Scientist: The target is a phage tail protein, or possibly one domain of it: MSWTQDDVKRLKVAIASGQLSVRHGDRQVTYQSVEAMLTALDRMESELAAAAPARKPATRRYRFTTLRGF

The starting binder is a nanobody, numbered sequentially along its chain: QVQLQESGGGLVQAGGSLRLSCAASERLSRLLAVGWFRQGPGKEREFAAAINLILDTTYYADSVKGRFTISRDNDKNTVYLQMNSLKPDDTAVYYCAAKGIVNGGLRFTESTADYWGQGTQVTVSS

The predicted pose of the binder on its target:
Amino acid sequence: MSWTQDDVKRLKVAIASGQLSVRHGDRQVTYQSVEAMLTALDRMESELAAAAPARKPATRRYRFTTLRGF
Amino acid sequence: QVQLQESGGGLVQAGGSLRLSCAASERLSRLLAVGWFRQGPGKEREFAAAINLILDTTYYADSVKGRFTISRDNDKNTVYLQMNSLKPDDTAVYYCAAKGIVNGGLRFTESTADYWGQGTQVTVSS
Repeated sequence: MSWTQDDVKRLKVAIASGQLSVRHGDRQVTYQSVEAMLTALDRMESELAAAAPARKPATRRYRFTTLRGF
Repeated sequence: QVQLQESGGGLVQAGGSLRLSCAASERLSRLLAVGWFRQGPGKEREFAAAINLILDTTYYADSVKGRFTISRDNDKNTVYLQMNSLKPDDTAVYYCAAKGIVNGGLRFTESTADYWGQGTQVTVSS
């Protein structure tokens, strides 16, 4: 299965929010635990780094204003 | 847990530049945010700059905006603070702080930071 940077971002947000369910593409994936999510995160990032596609532009980002103080 | 080691502080003349480094003992992918807080002589500690590591967005206090730039190097698990056009008022101990993605919430502030470095002194002489 091919992962994208959006999959990584969604997984990280779910981990930070205490959620075990994450939408990856058109599928909803429910993980057994935070440890399983961290394992999946490591694998996704390793696969994306090995694939080494053209780098994403890093200069335009939305402010994360829905979070208080940041 | 996560240990943060600052480096790069020192004495510099006004108008000069320094680059601070904050090396983390954990992958940056396991962190929500890394930021810099500073405490000048006789002052309370204040926010200087931060990076949200999920969205790659950066934030700066008004007093440093345009002069300081925060960046990261994932391969080295390090966040940098490039400080240009330094002023005597920038004299402070600079602390690196971070929040993990597992430690609850998406908010990064001085009170919600999970990990702190020991601080590095920056002194700007006139």

Where does it sit?

Colleague: On a mostly helical patch spanning target residues K9 to A16 and V34 to E45. In the binder's CDR1, R27 and R30 form salt bridges with target D42, and S29 hydrogen-bonds to target E45. CDR2 sets I54 against target K9, K12 and V13, while CDR3 lies along target I15, A16, V34 and L38. Every structure and outcome here is a prediction, with no measured affinity behind it.

Scientist: Binder L55, in CDR2, just brushes target F64. L55R: keep or toss, going by predicted binding?

Colleague: Either; predicted binding is about the same. The pose shifts and the arginine finds no lasting partner, so there was probably little to lose and nothing gained. The starting design remains the parent sequence, our basis for comparison.

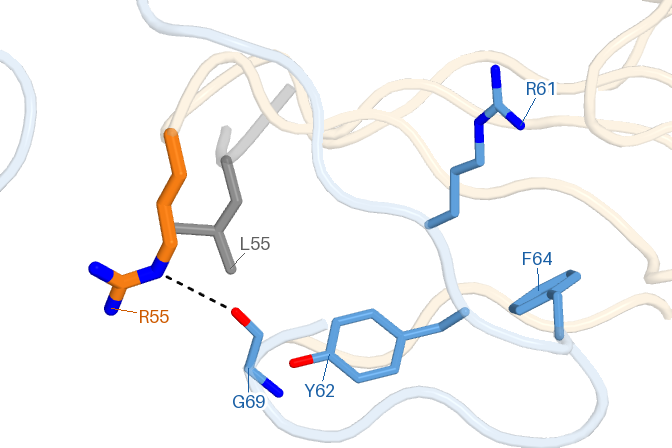
L55R near target R61, Y62, F64 and G69, with the old side chain gray, the new one orange and target residues blue. Each close-up shows one of several predicted models, with close polar atoms joined by dashes; a bond that most other predictions lack is treated as absent in the text.

Scientist: Binder R30 lies against target L38 as well as pairing with D42. True or false: R30N would favor binding relative to the parent sequence.

Colleague: False; it is predicted to disfavor binding, and no reliable pose emerges. Asparagine is short and neutral, so it probably supplies neither the reach to L38 nor the charge for D42.

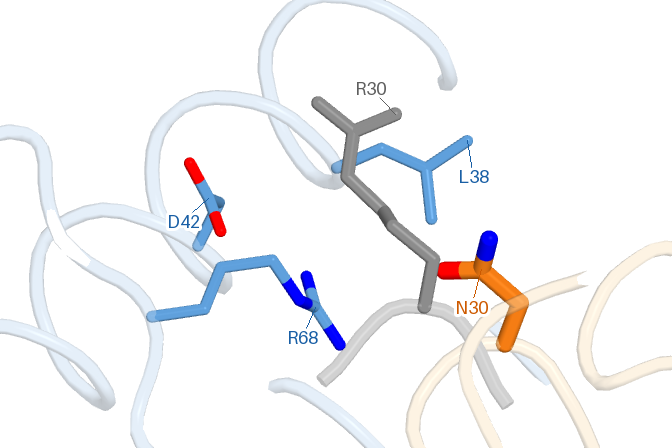
R30N with target L38, D42 and R68.

Scientist: Binder Y59, in CDR2, grazes target F70. Is Y59I predicted to strengthen or weaken binding?

Colleague: Weaken it, leaving the binder's placement uncertain. So faint a contact hardly explains that.

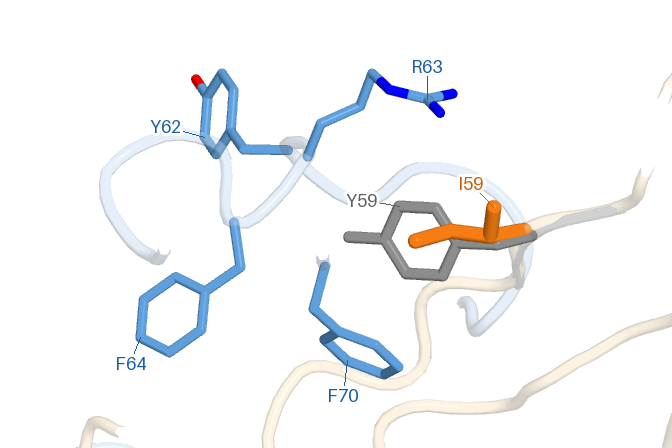
Y59I laid onto the parent's pose, with target Y62, R63, F64 and F70.

Scientist: Binder G105, in CDR3, makes a backbone hydrogen bond with target A16. Consider G105P. Does it raise, lower or preserve predicted binding?

Colleague: Lowers it, with no dependable pose. Proline lacks the backbone NH and cannot adopt many of glycine's angles, so it likely disrupts the loop's fit against A16.

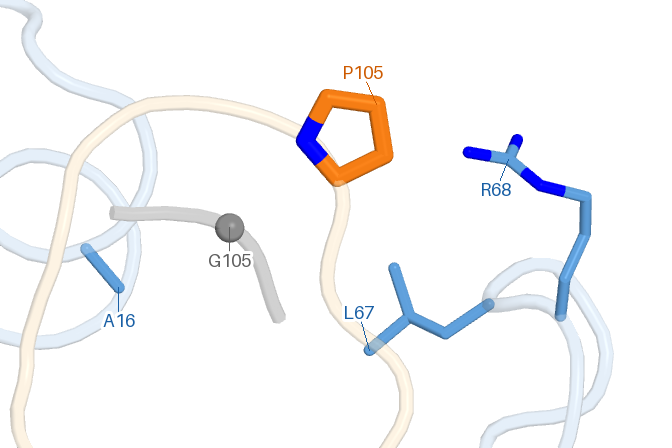
G105P laid onto the parent's pose, with target A16, L67 and R68.

Scientist: Binder R107, also in CDR3, has no persistent target contact. Is it correct that R107P outperforms the parent sequence in predicted binding?

Colleague: Incorrect; it underperforms, and the complex is not modelled with confidence. No lost contact accounts for this, though proline may distort the loop that carries the neighboring interface residues.

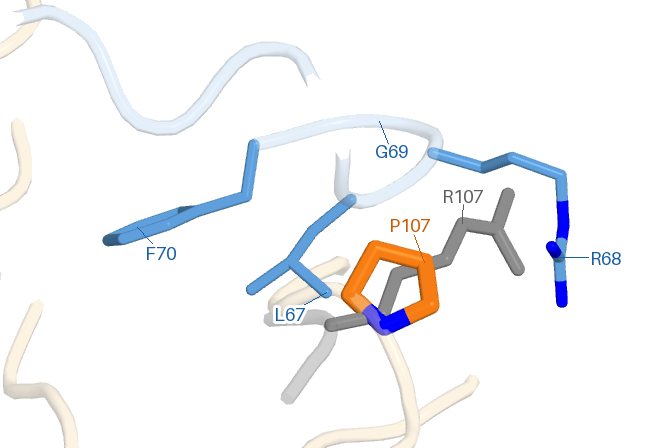
R107P laid onto the parent's pose, with target L67, R68, G69 and F70.

Scientist: Binder V102, in CDR3, nestles against target V34 and L38. V102M: keep or toss?

Colleague: Toss; predicted binding worsens and no convincing pose remains. Methionine is hydrophobic too, but longer and more flexible, which suggests this spot prefers a compact side chain.

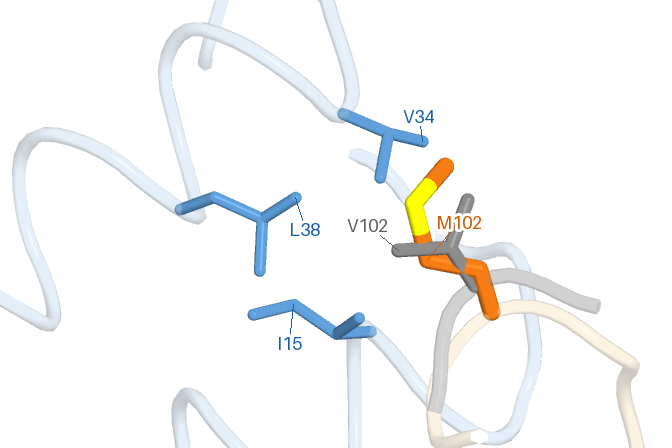
V102M with target I15, V34 and L38.

Scientist: Back to binder R30, with its L38 packing and D42 salt bridge. True or false: R30M would favor binding.

Colleague: False; the prediction is weaker binding, without a trustworthy pose. Methionine keeps much of arginine's length but none of its charge. Taken with R30N, that points to the salt bridge as important.

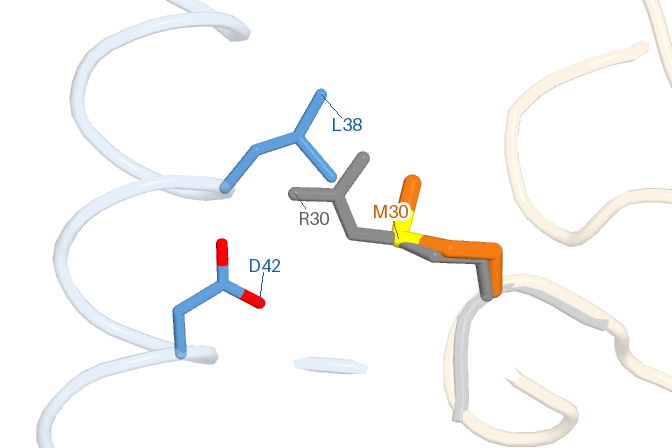
R30M laid onto the parent's pose, with target L38 and D42.

Scientist: Binder T57, in CDR2, makes no sustained contact with the target. Is T57I predicted to strengthen or weaken binding?

Colleague: Weaken it, and the pose becomes uncertain. The contacts offer no explanation. The parent sequence is still the starting design.

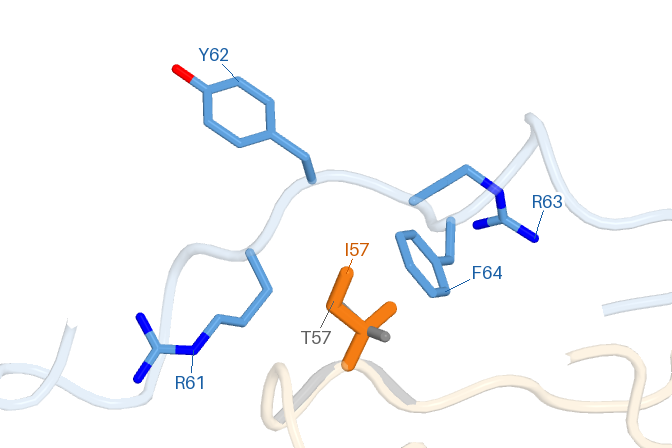
T57I laid onto the parent's pose, with target R61, Y62, R63 and F64.

Scientist: Binder I101, in CDR3, rests on target I15 and makes a backbone hydrogen bond with A16. Consider I101L. Does it raise, lower or preserve predicted binding?

Colleague: Raises it, so I101L joins the parent sequence. In a shifted pose, leucine packs against target K12 and I15, without that hydrogen bond. Binder F47 gains contact with target G69, while binder L106 leaves A16. Leucine branches farther from the backbone, which may let it fit better between I15 and the hydrocarbon stem of K12.

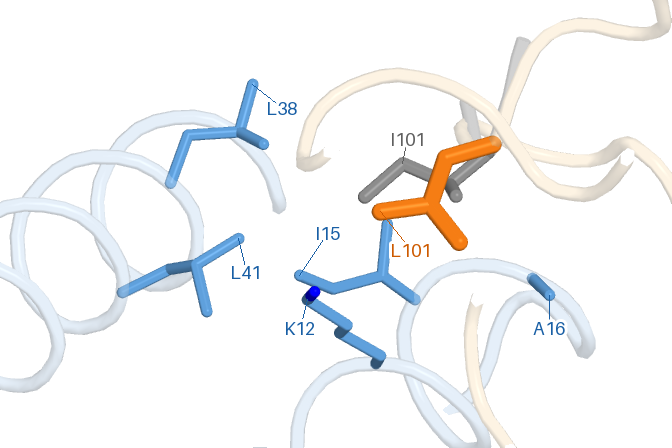
I101L with target K12, I15, A16, L38 and L41.

Scientist: In this parent sequence, binder L55 leans on target Y62. Is it correct that L55W outperforms it in predicted binding?

Colleague: Correct, and L55W is carried forward. The pose moves again, and tryptophan packs against target V13. Binder F47 loses target G69, and binder A50 and N52 lose target F70. The broad ring plausibly extends the hydrophobic cover beside binder I54, and that may be worth more than those contacts with the target's C-terminal end.

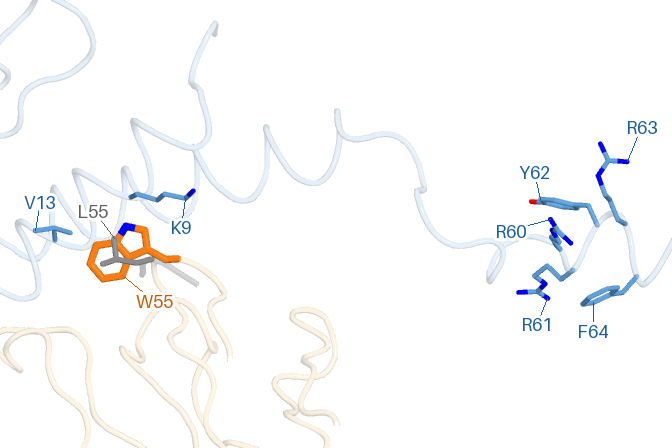
L55W with target K9, V13 and R60 through F64.

Scientist: Binder S29 now only skims target K12, L41, D42 and E45. S29T: keep or toss?

Colleague: Toss; predicted binding worsens. Threonine packs against E45 and the pose shifts, bringing binder A33, N52 and Y59 onto target F70. The extra methyl may nudge CDR1 out of its preferred position, and the added contacts evidently do not compensate.

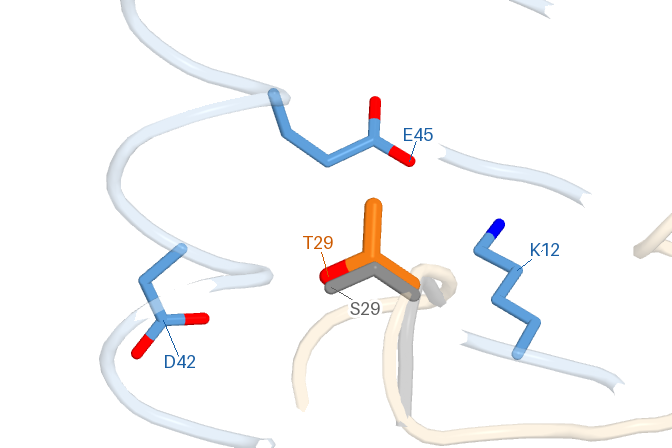
S29T with target K12, D42 and E45, the old binder laid onto the new pose.

Scientist: Binder N103, in CDR3, bonds backbone to backbone with target I15 and also hydrogen-bonds to the backbone of G18. True or false: N103Q would favor binding.

Colleague: False; predicted binding is essentially unaffected, so the parent sequence keeps N103. Glutamine only grazes I15 in a shifted pose. Binder F47 picks up target G69, binder A50 picks up target F70, and binder F108 forms a backbone hydrogen bond with F70. Those gains may offset the losses, or the asparagine side chain may simply matter little.

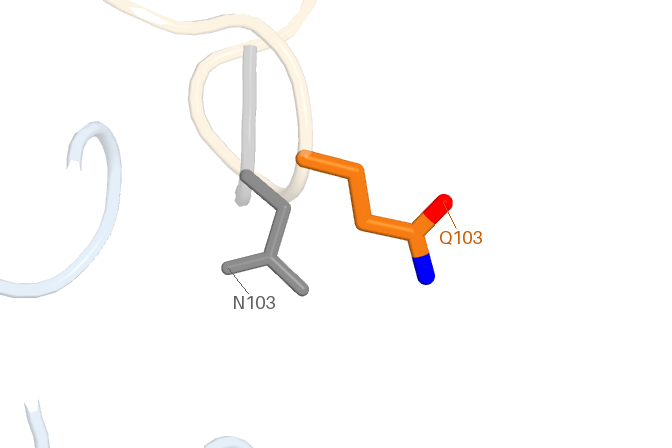
N103Q, the old binder laid onto the new pose, with no target residue close enough to draw.

Scientist: Binder Y59 has no stable target contact in the current parent sequence. Is Y59R predicted to strengthen or weaken binding?

Colleague: Strengthen it, and Y59R enters the parent sequence. Arginine makes no stable contact either, so the contacts do not explain the gain. Isoleucine did worse here in an earlier background, so a polar side chain may suit this position, but that is a guess.

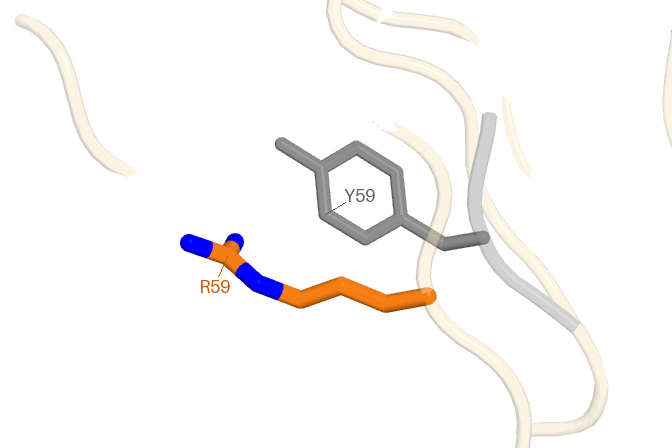
Y59R, with no target residue close enough to draw.

Scientist: Binder L101 sits against target K12 and I15. Consider L101W. Does it raise, lower or preserve predicted binding?

Colleague: Lowers it sharply, with no credible pose. Tryptophan is probably too bulky for the space leucine occupies.

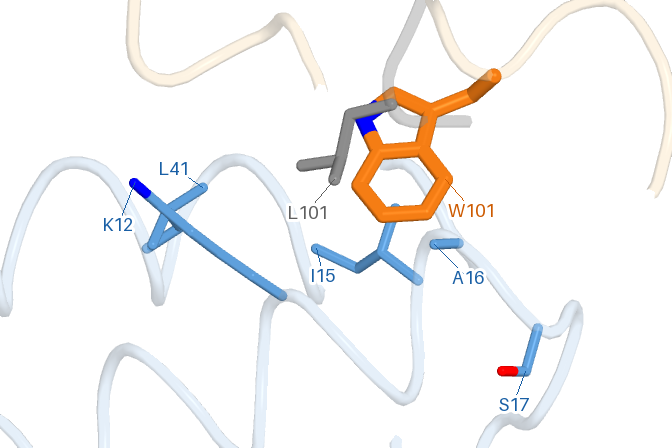
L101W laid onto the parent's pose, with target K12, I15, A16, S17 and L41.

Scientist: Take that same leucine, packed on K12 and I15. Is it correct that L101E outperforms the parent sequence in predicted binding?

Colleague: Incorrect; it underperforms by a wide margin, and the binder cannot be placed reliably. Glutamate might seem a partner for K12, but the position appears to need nonpolar packing, and burying a charge beside I15 would be costly.

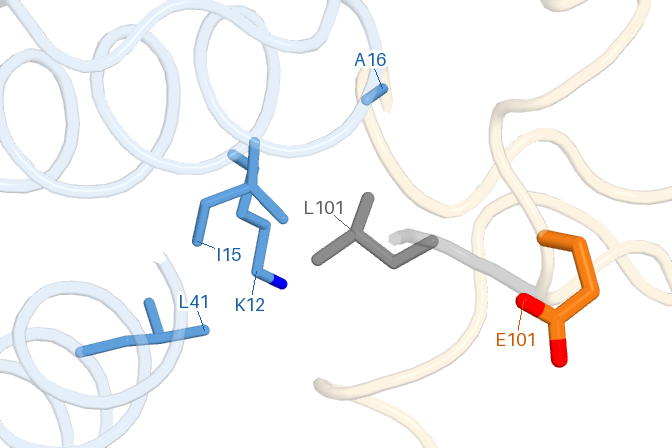
L101E laid onto the parent's pose, with target K12, I15, A16 and L41.

Scientist: In the current parent sequence, binder N103 holds target I15 through a backbone hydrogen bond. N103G: keep or toss?

Colleague: Either; predicted binding stays about level, and N103 stays. Glycine makes the same backbone bond. Together with N103Q, this suggests the side chain contributes little.

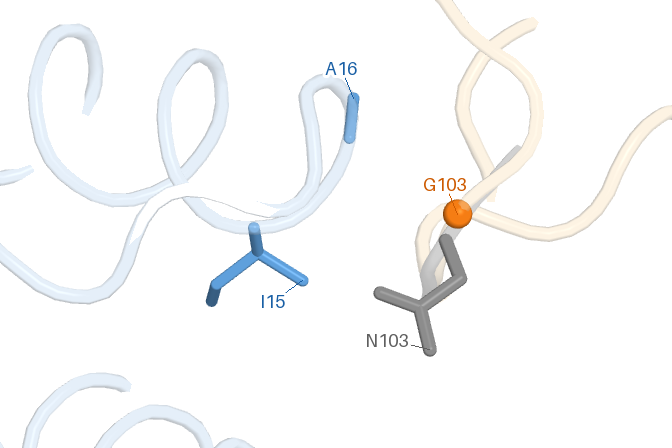
N103G with target I15 and A16, the old binder laid onto the new pose.

Scientist: Return to binder L101 and its packing against K12 and I15. True or false: L101S would favor binding.

Colleague: False; it is predicted to disfavor binding strongly, with no secure pose. Small, polar serine likely leaves the space unfilled. Across all the variants here, only the medium-sized aliphatic residues fare well, and leucine does better than isoleucine.

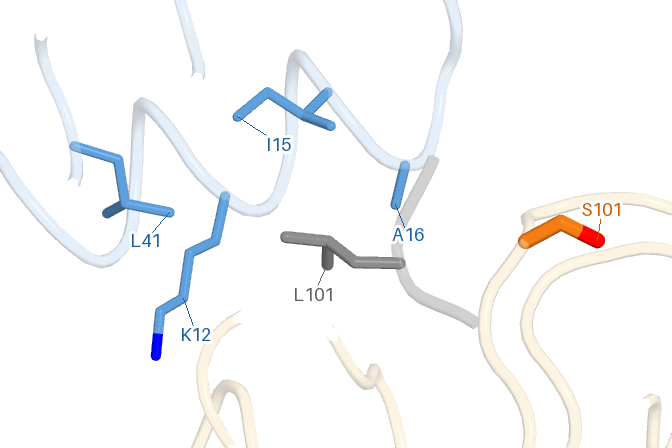
L101S laid onto the parent's pose, with target K12, I15, A16 and L41.

Scientist: Which design comes out best overall?

Colleague: L55W+Y59R+I101L. Its predicted binding is far better than the starting design's, though the modelled interface is only moderately confident. Its sequence is: QVQLQESGGGLVQAGGSLRLSCAASERLSRLLAVGWFRQGPGKEREFAAAINLIWDTTRYADSVKGRFTISRDNDKNTVYLQMNSLKPDDTAVYYCAAKGLVNGGLRFTESTADYWGQGTQVTVSS

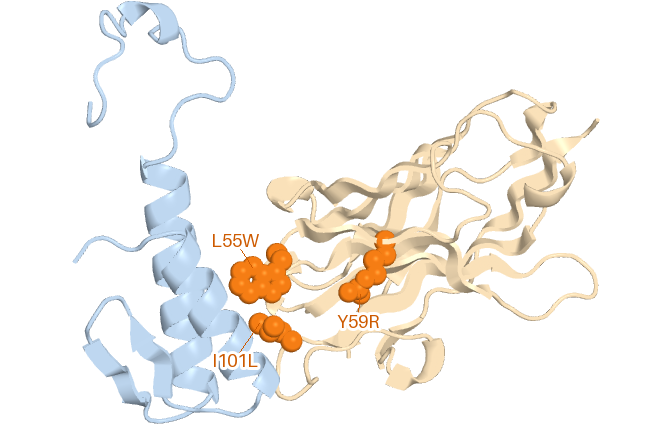
The whole final complex, with the target pale blue, the binder pale orange and the side chains changed by L55W+Y59R+I101L as orange spheres.

Scientist: So what does this target want from a binder?

Colleague: The predictions favor well-fitted hydrophobic packing on its helices, with polar anchors alongside. In CDR3, that means leucine at 101 against target K12 and I15, and compact valine at 102 against target I15, V34 and L38. The backbone of binder N103 bonds to target I15, and those of G104 and G105 to target A16, so loop shape seems to matter more there than the side chain at 103.

In CDR2, the best design covers target K9, K12 and V13 with I54, and adds a large aromatic at 55 on V13. Arginine at 59 is favored for reasons the contacts leave open. In CDR1, the predictions favor a positive charge at 30, which joins binder R27 in pairing with target D42, and a small serine at 29 beside target E45.

They disfavor bulky, acidic or small polar residues at 101, methionine at 102, a neutral residue at 30, threonine at 29, proline at 105 or 107, and isoleucine at 57 or 59. Contacts with the target's C-terminal end come and go without tracking predicted binding, so the helical patch looks the sounder place to build.